Mutating a minibinder against a Clostridiaceae nucleotidyltransferase domain-containing protein

The starting design is a 66-residue minibinder: EELTQEQALELLREQKEFLSKNSDGDEDDDEDIRFWLLYLIWLVQRYFRFRGNHDFDYRRFVNEVF

Its target is a nucleotidyltransferase domain-containing protein from Clostridiaceae: MDSIEIKQRNIILNKKDILEKLDYEEEDIIFLGGSLIEGSINKLSNGMGNKLSDIDVFILSNDIKKIQKSKLDYDKEYLKTQFKRLCSISLDIEIYSKQVILDLIEQLNNCDFNTNIRTFNLLNLPVGFDLNSFTSFIHRFLNGIPVYNEEVFYQISNFLKRDNYFKLMVRLAVNNVDVFYEDAIGNIQNHQYEVALVVARNILLETMKAYIFNKKTSLDRDKWIPLKLKNLGLYDEEVETQYKTFAKLYYEEKLDERNNIRLNVEKIINFSNEIIQKIGQDGGI

Predicted structure:
């Protein structure tokens, strides 16, 4: 089928029309992603994308250095961006070095998660291509729709060891919790309670990211945490329980004389420590 | 050579006793002590996590220290 239904925009996109807007080579791999696409194809992403959302286009290219700089809105050695329009919808085009992506996927497949938990040393990244760019790409690749060289897209998707990706992301989130934990305690001790609360809310977000990735589900933006938890909770009663605790602590519970900042921070760190312990018991760390 | 969970719990109880004896009982001082002990419990949890020991029971440690 050469068309893609985008229900959030009430339109149908033809793959041919998309490709006619793009500058690409015969060997390139092209897929669509972003909240409109992810929300259209993945039941756990139901509710993502709206009438103002763009479509993300990803091009894996053998030679991104040949693209003229005057056509680029962002120009890094291994990642370039462009903006174009198709009818009333903006296309946000990201162009990656195919060889860099394939090399990093192979490195990820070969990671040994039985070693020390310093995760930023697990992958040998090219200069100017950071880890977040790669891990965000993998999320969008796993939740994308191929439109050009689709057989090769699926071959790469099947080659990727998804459990290694999820374990990497759990470790990254837990490492962030560890950093934020010390910062929250330090600010409580220094009687900077509002600062400590801001930090504690970051602990809560990173904890939920680790939890979601441990459930073999991914996201690339913190704003999707409540949506992913709620959707997972439709199929998993334990997740529904954790979502309710997250929602209570993050935005439903009011601070007053009986629930001051310090008590709220304590509830958050206790919840975080228990979730991380459970993830470890599940083998996710 | 390695710290056991029972040894860690005993060290935390001794630290609580020490800090409690040096407190004047002010509510803010008691909350500062509480968060310091929560930090120490977290350090113990992290110690075991880094060694691949995932049968540490955080809630038990909180309950038995406090």
């Amino acid at each position: 089928m050469d068309s893609i239904e985008i229900k959030q925009r009430n339109i149908i996109l033809n793959k041919k029309d998309i490709l006619e807007k793009l500058d690409y080579e015969e060997e390139d791999i092209i897929f669509l992603g972003g909240s409109l696409i992810e929300g259209s194809i993945n039941k756990l992403s139901n509710g993502m994308g709206n009438k103002l959302s763009d479509i993300d286009v990803f091009i894996l290219s053998n030679d991104i250095k040949k693209i003229q700089k005057s056509k680029l809105d962002y120009d890094k050695e291994y990642l370039k961006t462009q903006f174009k329009r198709l009818c009333s919808i903006s296309l946000d085009i990201e162009i990656y070095s195919k060889q860099v992506i394939l090399d990093l996927i192979e490195q990820l497949n070969n990671c040994d998660f039985n070693t020390n938990i310093r995760t930023f040393n697990l992958l040998n990244l090219p200069v100017g291509f950071d880890l977040n760019s790669f891990t965000s790409f993998i999320h969008r690749f796993l939740n994308g729709i191929p439109v050009y060289n689709e057989e090769v897209f699926y071959q790469i998707s099947n080659f990727l060891k998804r459990d290694n990706y999820f374990k990497l992301m759990v470790r990254l989130a837990v490492n962030n919790v560890d950093v934020f934990y010390e910062d929250a305690i330090g600010n409580i001790q220094n009687h900077q309670y509002e600062v400590a609360l801001v930090v504690a809310r970051n602990i809560l977000l990173e904890t939920m990211k680790a939890y979601i990735f441990n459930k073999k589900t991914s996201l690339d933006r913190d704003k999707w945490i409540p949506l992913k938890l709620k959707n997972l909770g439709l199929y998993d009663e334990e997740v529904e329980t954790q979502y309710k605790t997250f929602a209570k602590l993050y935005y439903e519970e009011k601070l007053d004389e009986r629930n001051n900042i310090r008590l709220n921070v304590e509830k958050i760190i206790n919840f975080s420590n228990e979730i991380i312990q459970k993830i470890g018991q599940d083998g996710g760390i | 050579e390695e710290l056991t969970q029972e040894q860690a719990l005993e060290l935390l109880r001794e630290q609580k006793e020490f800090l409690s004896k040096n407190s004047d009982g002010d509510e803010d001082d008691d909350e500062d002590i509480r968060f310091w002990l929560l930090y120490l419990i977290w350090l113990v949890q992290r110690y075991f996590r880094f060694r691949g020991n995932h049968d540490f029971d955080y809630r038990r440690f909180v309950n038995e220290v406090f």

All structures and mutation effects here are computed, not measured.

The binder lays its second helix across a helical face of the target. Binder F35 sits among target I185, I188 and V265, while binder W42 lies against target D178, Y181 and E182. Salt bridges flank these aromatics, joining binder D28, R34 and R49 to target R262, E266 and D178, respectively. From the binder's third helix, Y58 reaches target N270 and N273.

The first mutant, R34Y, replaces the arginine paired with target E266. The binder bearing R34Y is predicted to engage the target less tightly than the starting design does. Tyrosine hydrogen-bonds to E266 but cannot complement its charge, a likely cost, and binder D28 also loses its salt bridge. R34 stays.

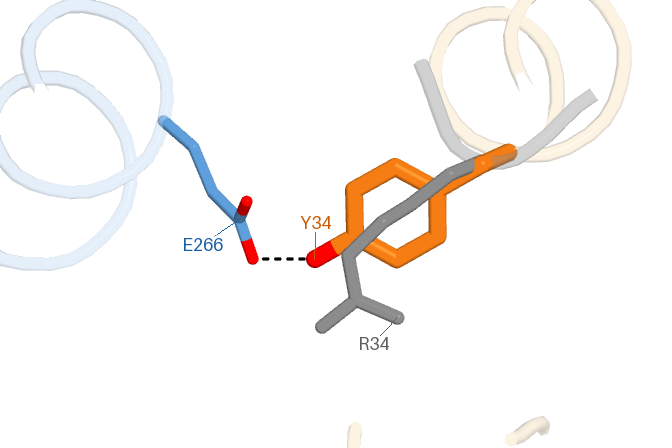
R34Y beside target E266, with the old side chain gray, the new one orange and target residues blue. Each close-up shows one of several predicted models, with close polar atoms joined by dashes; the text goes by what most predictions agree on, which may be fewer bonds.

L38Y changes a second-helix leucine that rests on target E266 and has a backbone hydrogen bond to target Y181. Variant L38Y behaves as an improved binder in the prediction and becomes the running best. Tyrosine keeps those contacts, reaches target I269 and N270, and hydrogen-bonds to E266 and N270. A ring with a polar tip probably suits this partly greasy, partly polar patch.

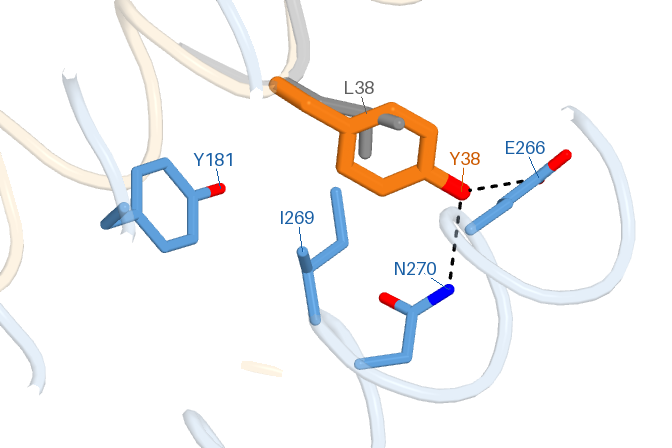
L38Y with target Y181, E266, I269 and N270.

R34K+H54R alters the partner of target E266 and a loop histidine lying against target G280, Q281 and I285. As a result of R34K+H54R, predicted affinity holds, and neither mutation is kept. Lysine preserves the salt bridge, consistent with charge being what matters at 34. The new arginine touches target G280 and bonds to its backbone, perhaps offsetting the lost histidine contacts.

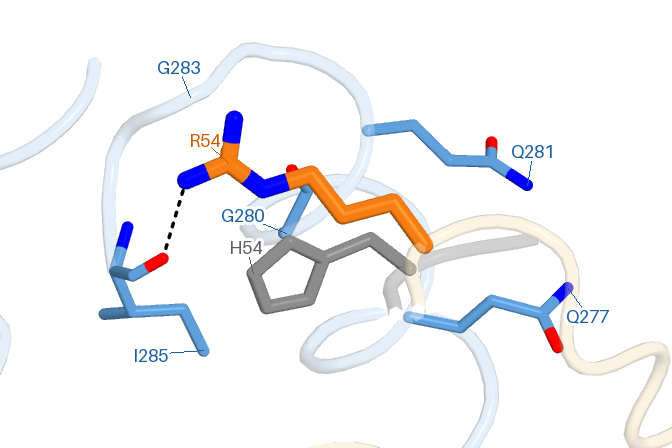
H54R with target Q277, G280, Q281 and I285.

W42H+F50E replaces the tryptophan on target D178, Y181 and E182, and a phenylalanine whose backbone bonds to target N116. With W42H+F50E, the modelled binder may well bind the target more avidly, and both mutations join L38Y in the running best. Histidine retains the Y181 contact and a hydrogen bond to D178, and adds one to target N273. Binder E50 keeps the backbone bond but brings like charge near D178. The histidine bridge is a plausible source of the gain, though the pair does not isolate it.

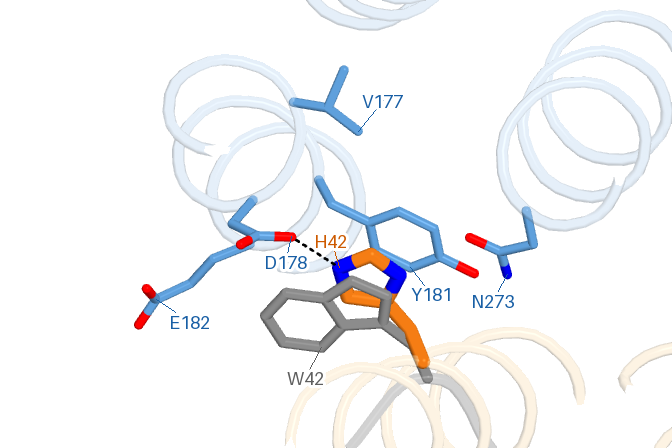
W42H with target D178, Y181, E182 and N273.

F56H changes a loop phenylalanine that only grazes target Q277 and Q281. F56H greatly weakens predicted binding to the target and is dropped. The mutant cannot be placed reliably, and the old contacts do not explain why. The phenylalanine may support the binder's own fold.

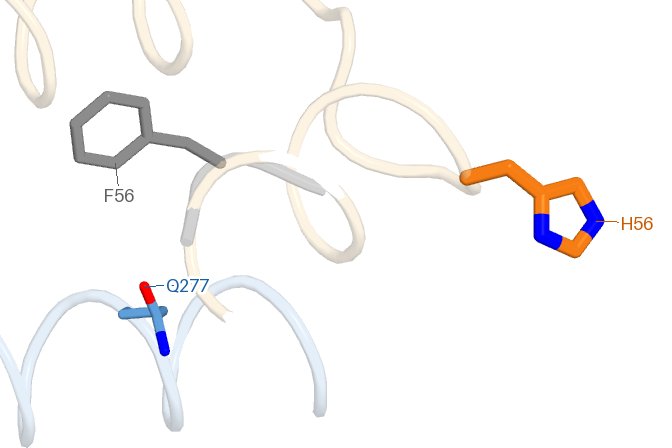
F56H near target Q277, with the mutant laid onto the earlier design's pose.

F35H replaces the ring nestled among target I185, I188, R262, V265, E266 and I269. The binder bearing F35H is expected to engage the target far less tightly than the running best does. Histidine touches only I188 and R262, and is probably too small and polar for this largely hydrophobic pocket.

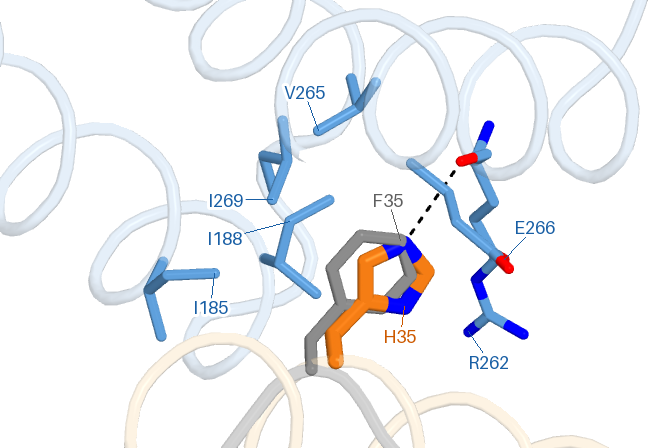
F35H among target I185, I188, R262, V265, E266 and I269.

E50D shortens the second-helix glutamate near target N116 and D178. Variant E50D is computed to be equivalent to the running best, so E50 stays. Aspartate trades the backbone bond to N116 for a salt bridge with target R118, apparently an even exchange.

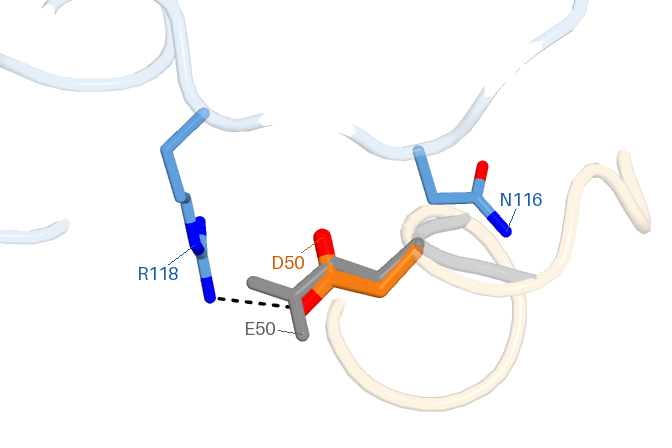
E50D with target N116 and R118.

R46S removes a second-helix arginine that pairs with target D178 while sitting near the positive target R118. As a result of R46S, predicted affinity decreases sharply. Serine hardly reaches D178, which suggests that the salt bridge and packing outweigh any repulsion from R118.

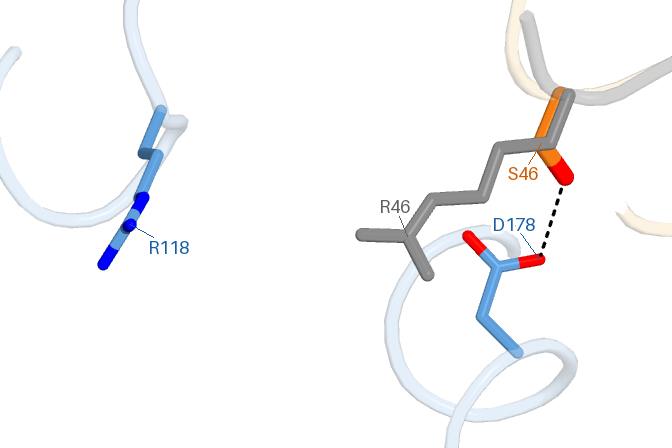
R46S with target R118 and D178.

D57A strips the charge from a loop residue that brushes target Q277. With D57A, the modelled binder may well bind the target just as before, and the running best stands. Alanine is equally peripheral, and binder R49 loses contact with target I276 at no evident cost.

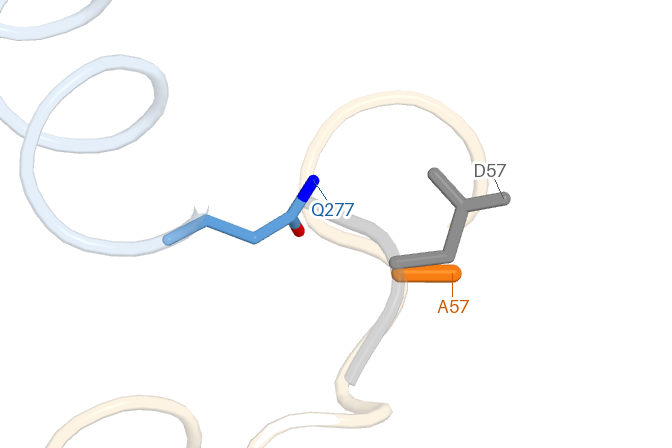
D57A near target Q277.

F35Y+Y38E changes both the pocket phenylalanine and the tyrosine on target E266, I269 and N270. The pair severely weakens predicted binding to the target, and no dependable arrangement of the complex emerges. A hydroxyl may be hard to bury in the pocket, and glutamate may be repelled by E266, but their effects cannot be separated.

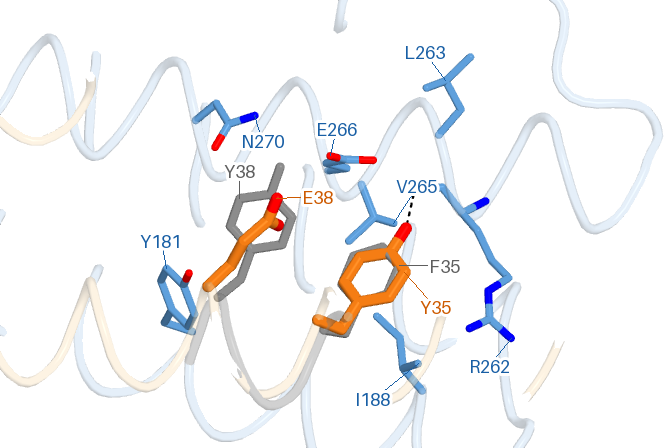
F35Y+Y38E with target Y181, I188, R262, V265, E266 and N270.

Q45N+R49H shortens a glutamine bonded to the backbone of target N273 and replaces an arginine that pairs with target D178 and lies along V174, I276 and I285. The binder bearing Q45N+R49H is predicted to engage the target much less tightly than the running best does. Asparagine still bonds to N273, and histidine bonds to the I276 backbone, but the salt bridge and V174 contact are gone. The lost charge is a likely contributor, although binder Y58 also loses its bond to N273.

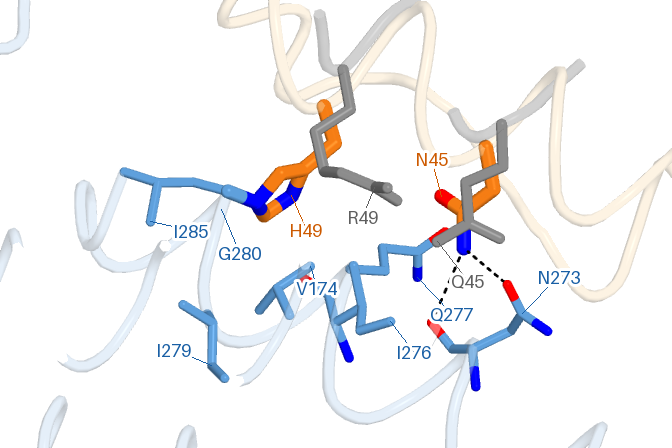
Q45N+R49H with target V174, N273, I276 and I285.

F35M+E50D puts methionine in the phenylalanine's pocket and again shortens the acid near target N116. Variant F35M+E50D behaves as a compromised binder in the prediction. Methionine touches only target I185 and I188, while aspartate pairs with target R118. Since E50D alone is neutral, incomplete filling of the pocket is the likelier cause.

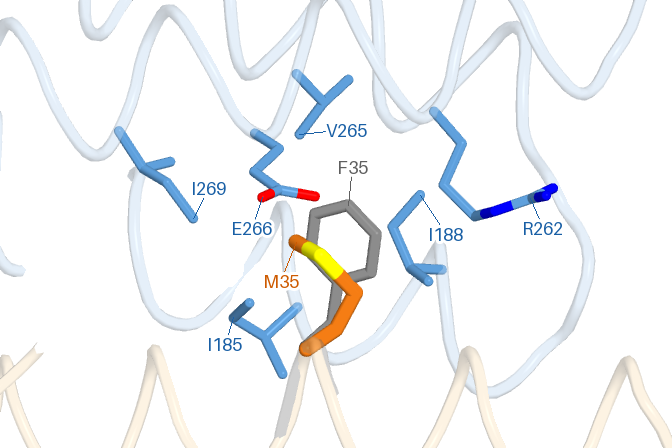
F35M among target I185, I188, R262, V265, E266 and I269.

D32Q+Y58S replaces an aspartate bonded to target Q189 and H191, and the third-helix tyrosine on target N270, N273 and E274. With D32Q+Y58S, the modelled binder may well bind the target far less avidly. Glutamine adds hydrogen bonds around target I188 and Q189, whereas serine keeps only a backbone bond to target Q277. This points to the missing tyrosine, though neither mutation is tested alone.

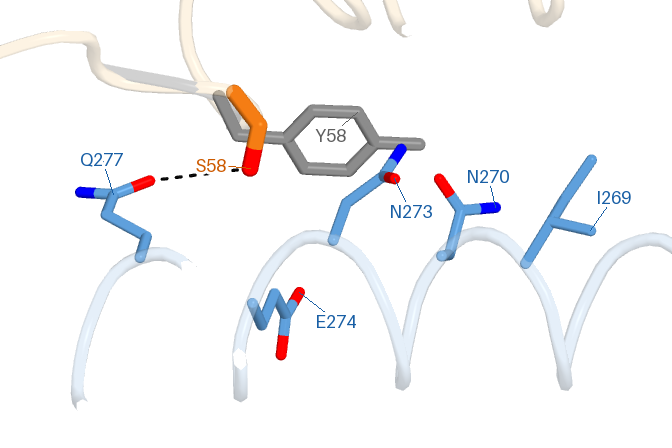
Y58S with target N270, N273, E274 and Q277.

Y38I+R46F puts hydrophobic residues in place of the tyrosine bonded to target E266 and N270 and the arginine paired with target D178. Y38I+R46F greatly weakens computed binding to the target. Isoleucine still touches E266 and phenylalanine touches D178, but the hydrogen bonds and salt bridge vanish. Greasy contact seems a poor substitute beside these acids.

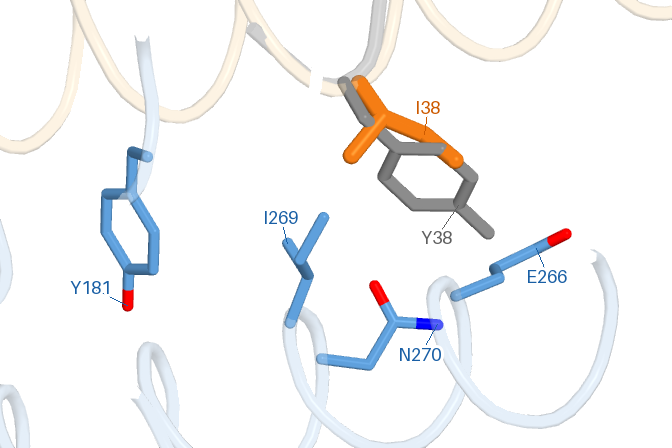
Y38I with target Y181, E266, I269 and N270.

D57N swaps acid for amide in the loop at the fringe of target Q277. The binder bearing D57N is expected to engage the target as tightly as the running best does, and D57 stays. Asparagine also makes little contact, agreeing with the alanine mutant that this charge probably matters little.

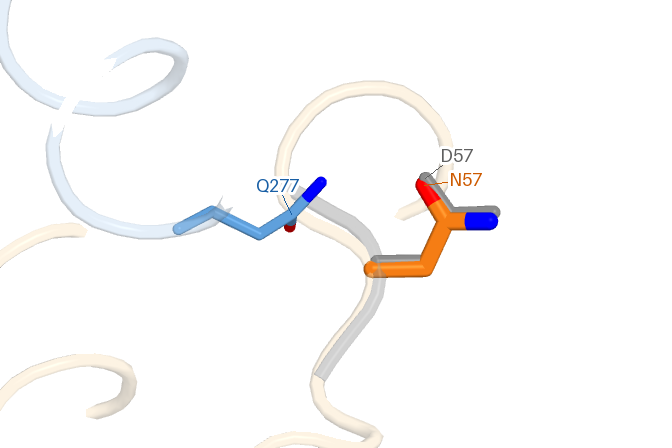
D57N near target Q277.

H42V replaces the histidine that rests on target Y181 and links target D178 and N273. Variant H42V is predicted to be a badly compromised binder. Valine keeps only the Y181 contact, and binder Y38 loses its hold on Y181 and target I269. Both tryptophan and histidine offer a ring and a hydrogen bond to D178, so valine may suffer from lacking either feature.

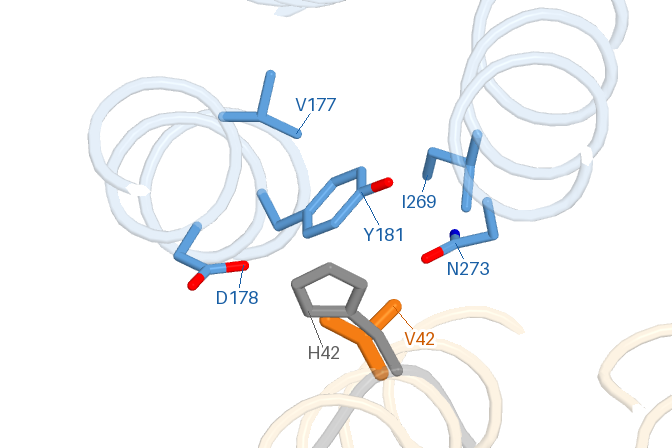
H42V with target D178, Y181, I269 and N273.

D28W+Q45S replaces the aspartate paired with target R258 and R262, and the glutamine on target N273. As a result of D28W+Q45S, predicted affinity decreases. Tryptophan settles against target Q189, and serine scarcely reaches N273. Binder D29 takes over a salt bridge to R262, which may soften the loss of polar contacts at both sites.

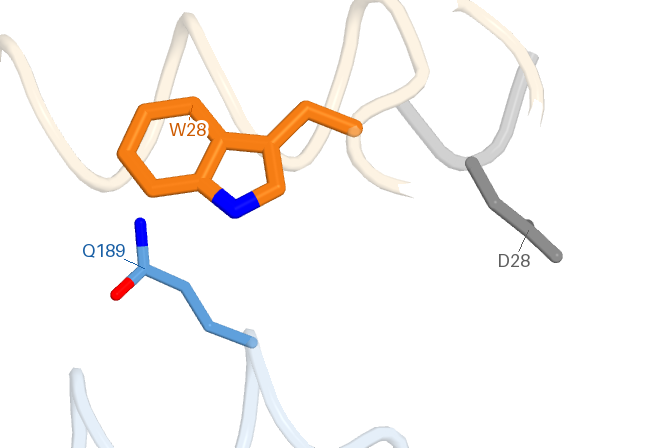
D28W near target Q189, with the old binder laid onto the new pose.

The best design overall is L38Y+W42H+F50E. Its interface is confidently modelled, and it is predicted to bind far better than the start.

Its sequence is: EELTQEQALELLREQKEFLSKNSDGDEDDDEDIRFWLYYLIHLVQRYFRERGNHDFDYRRFVNEVF

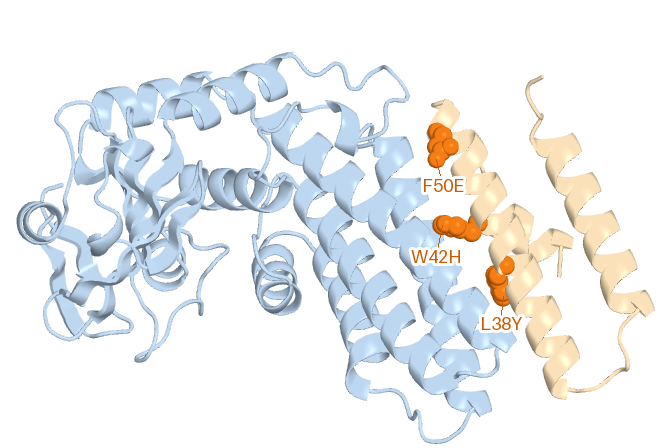
The final complex, with the target pale blue, the binder pale orange and side chains that differ from the start as orange spheres.

Against this target, the predictions favor a helix with a hydrophobic anchor followed by rings that can hydrogen-bond. Phenylalanine at binder position 35 fills the pocket of target I185, I188, V265 and I269. Tyrosine at 38 bonds to target E266 and N270, and histidine at 42 spans target D178 and N273. Positive side chains are favored opposite the target's acids: arginine or lysine at 34 for E266, and arginine at 46 for D178. Paired mutations suggest, less firmly, keeping binder D28, Q45, R49 and Y58.

Binder position 50 accepts either acid, and 57 tolerates losing its charge. The predictions disfavor a polar or flexible replacement at 35, a small aliphatic residue at 42, and the loss of positive charge at 34 or 46. They also favor leaving binder F56 in place, even though it hardly meets the target.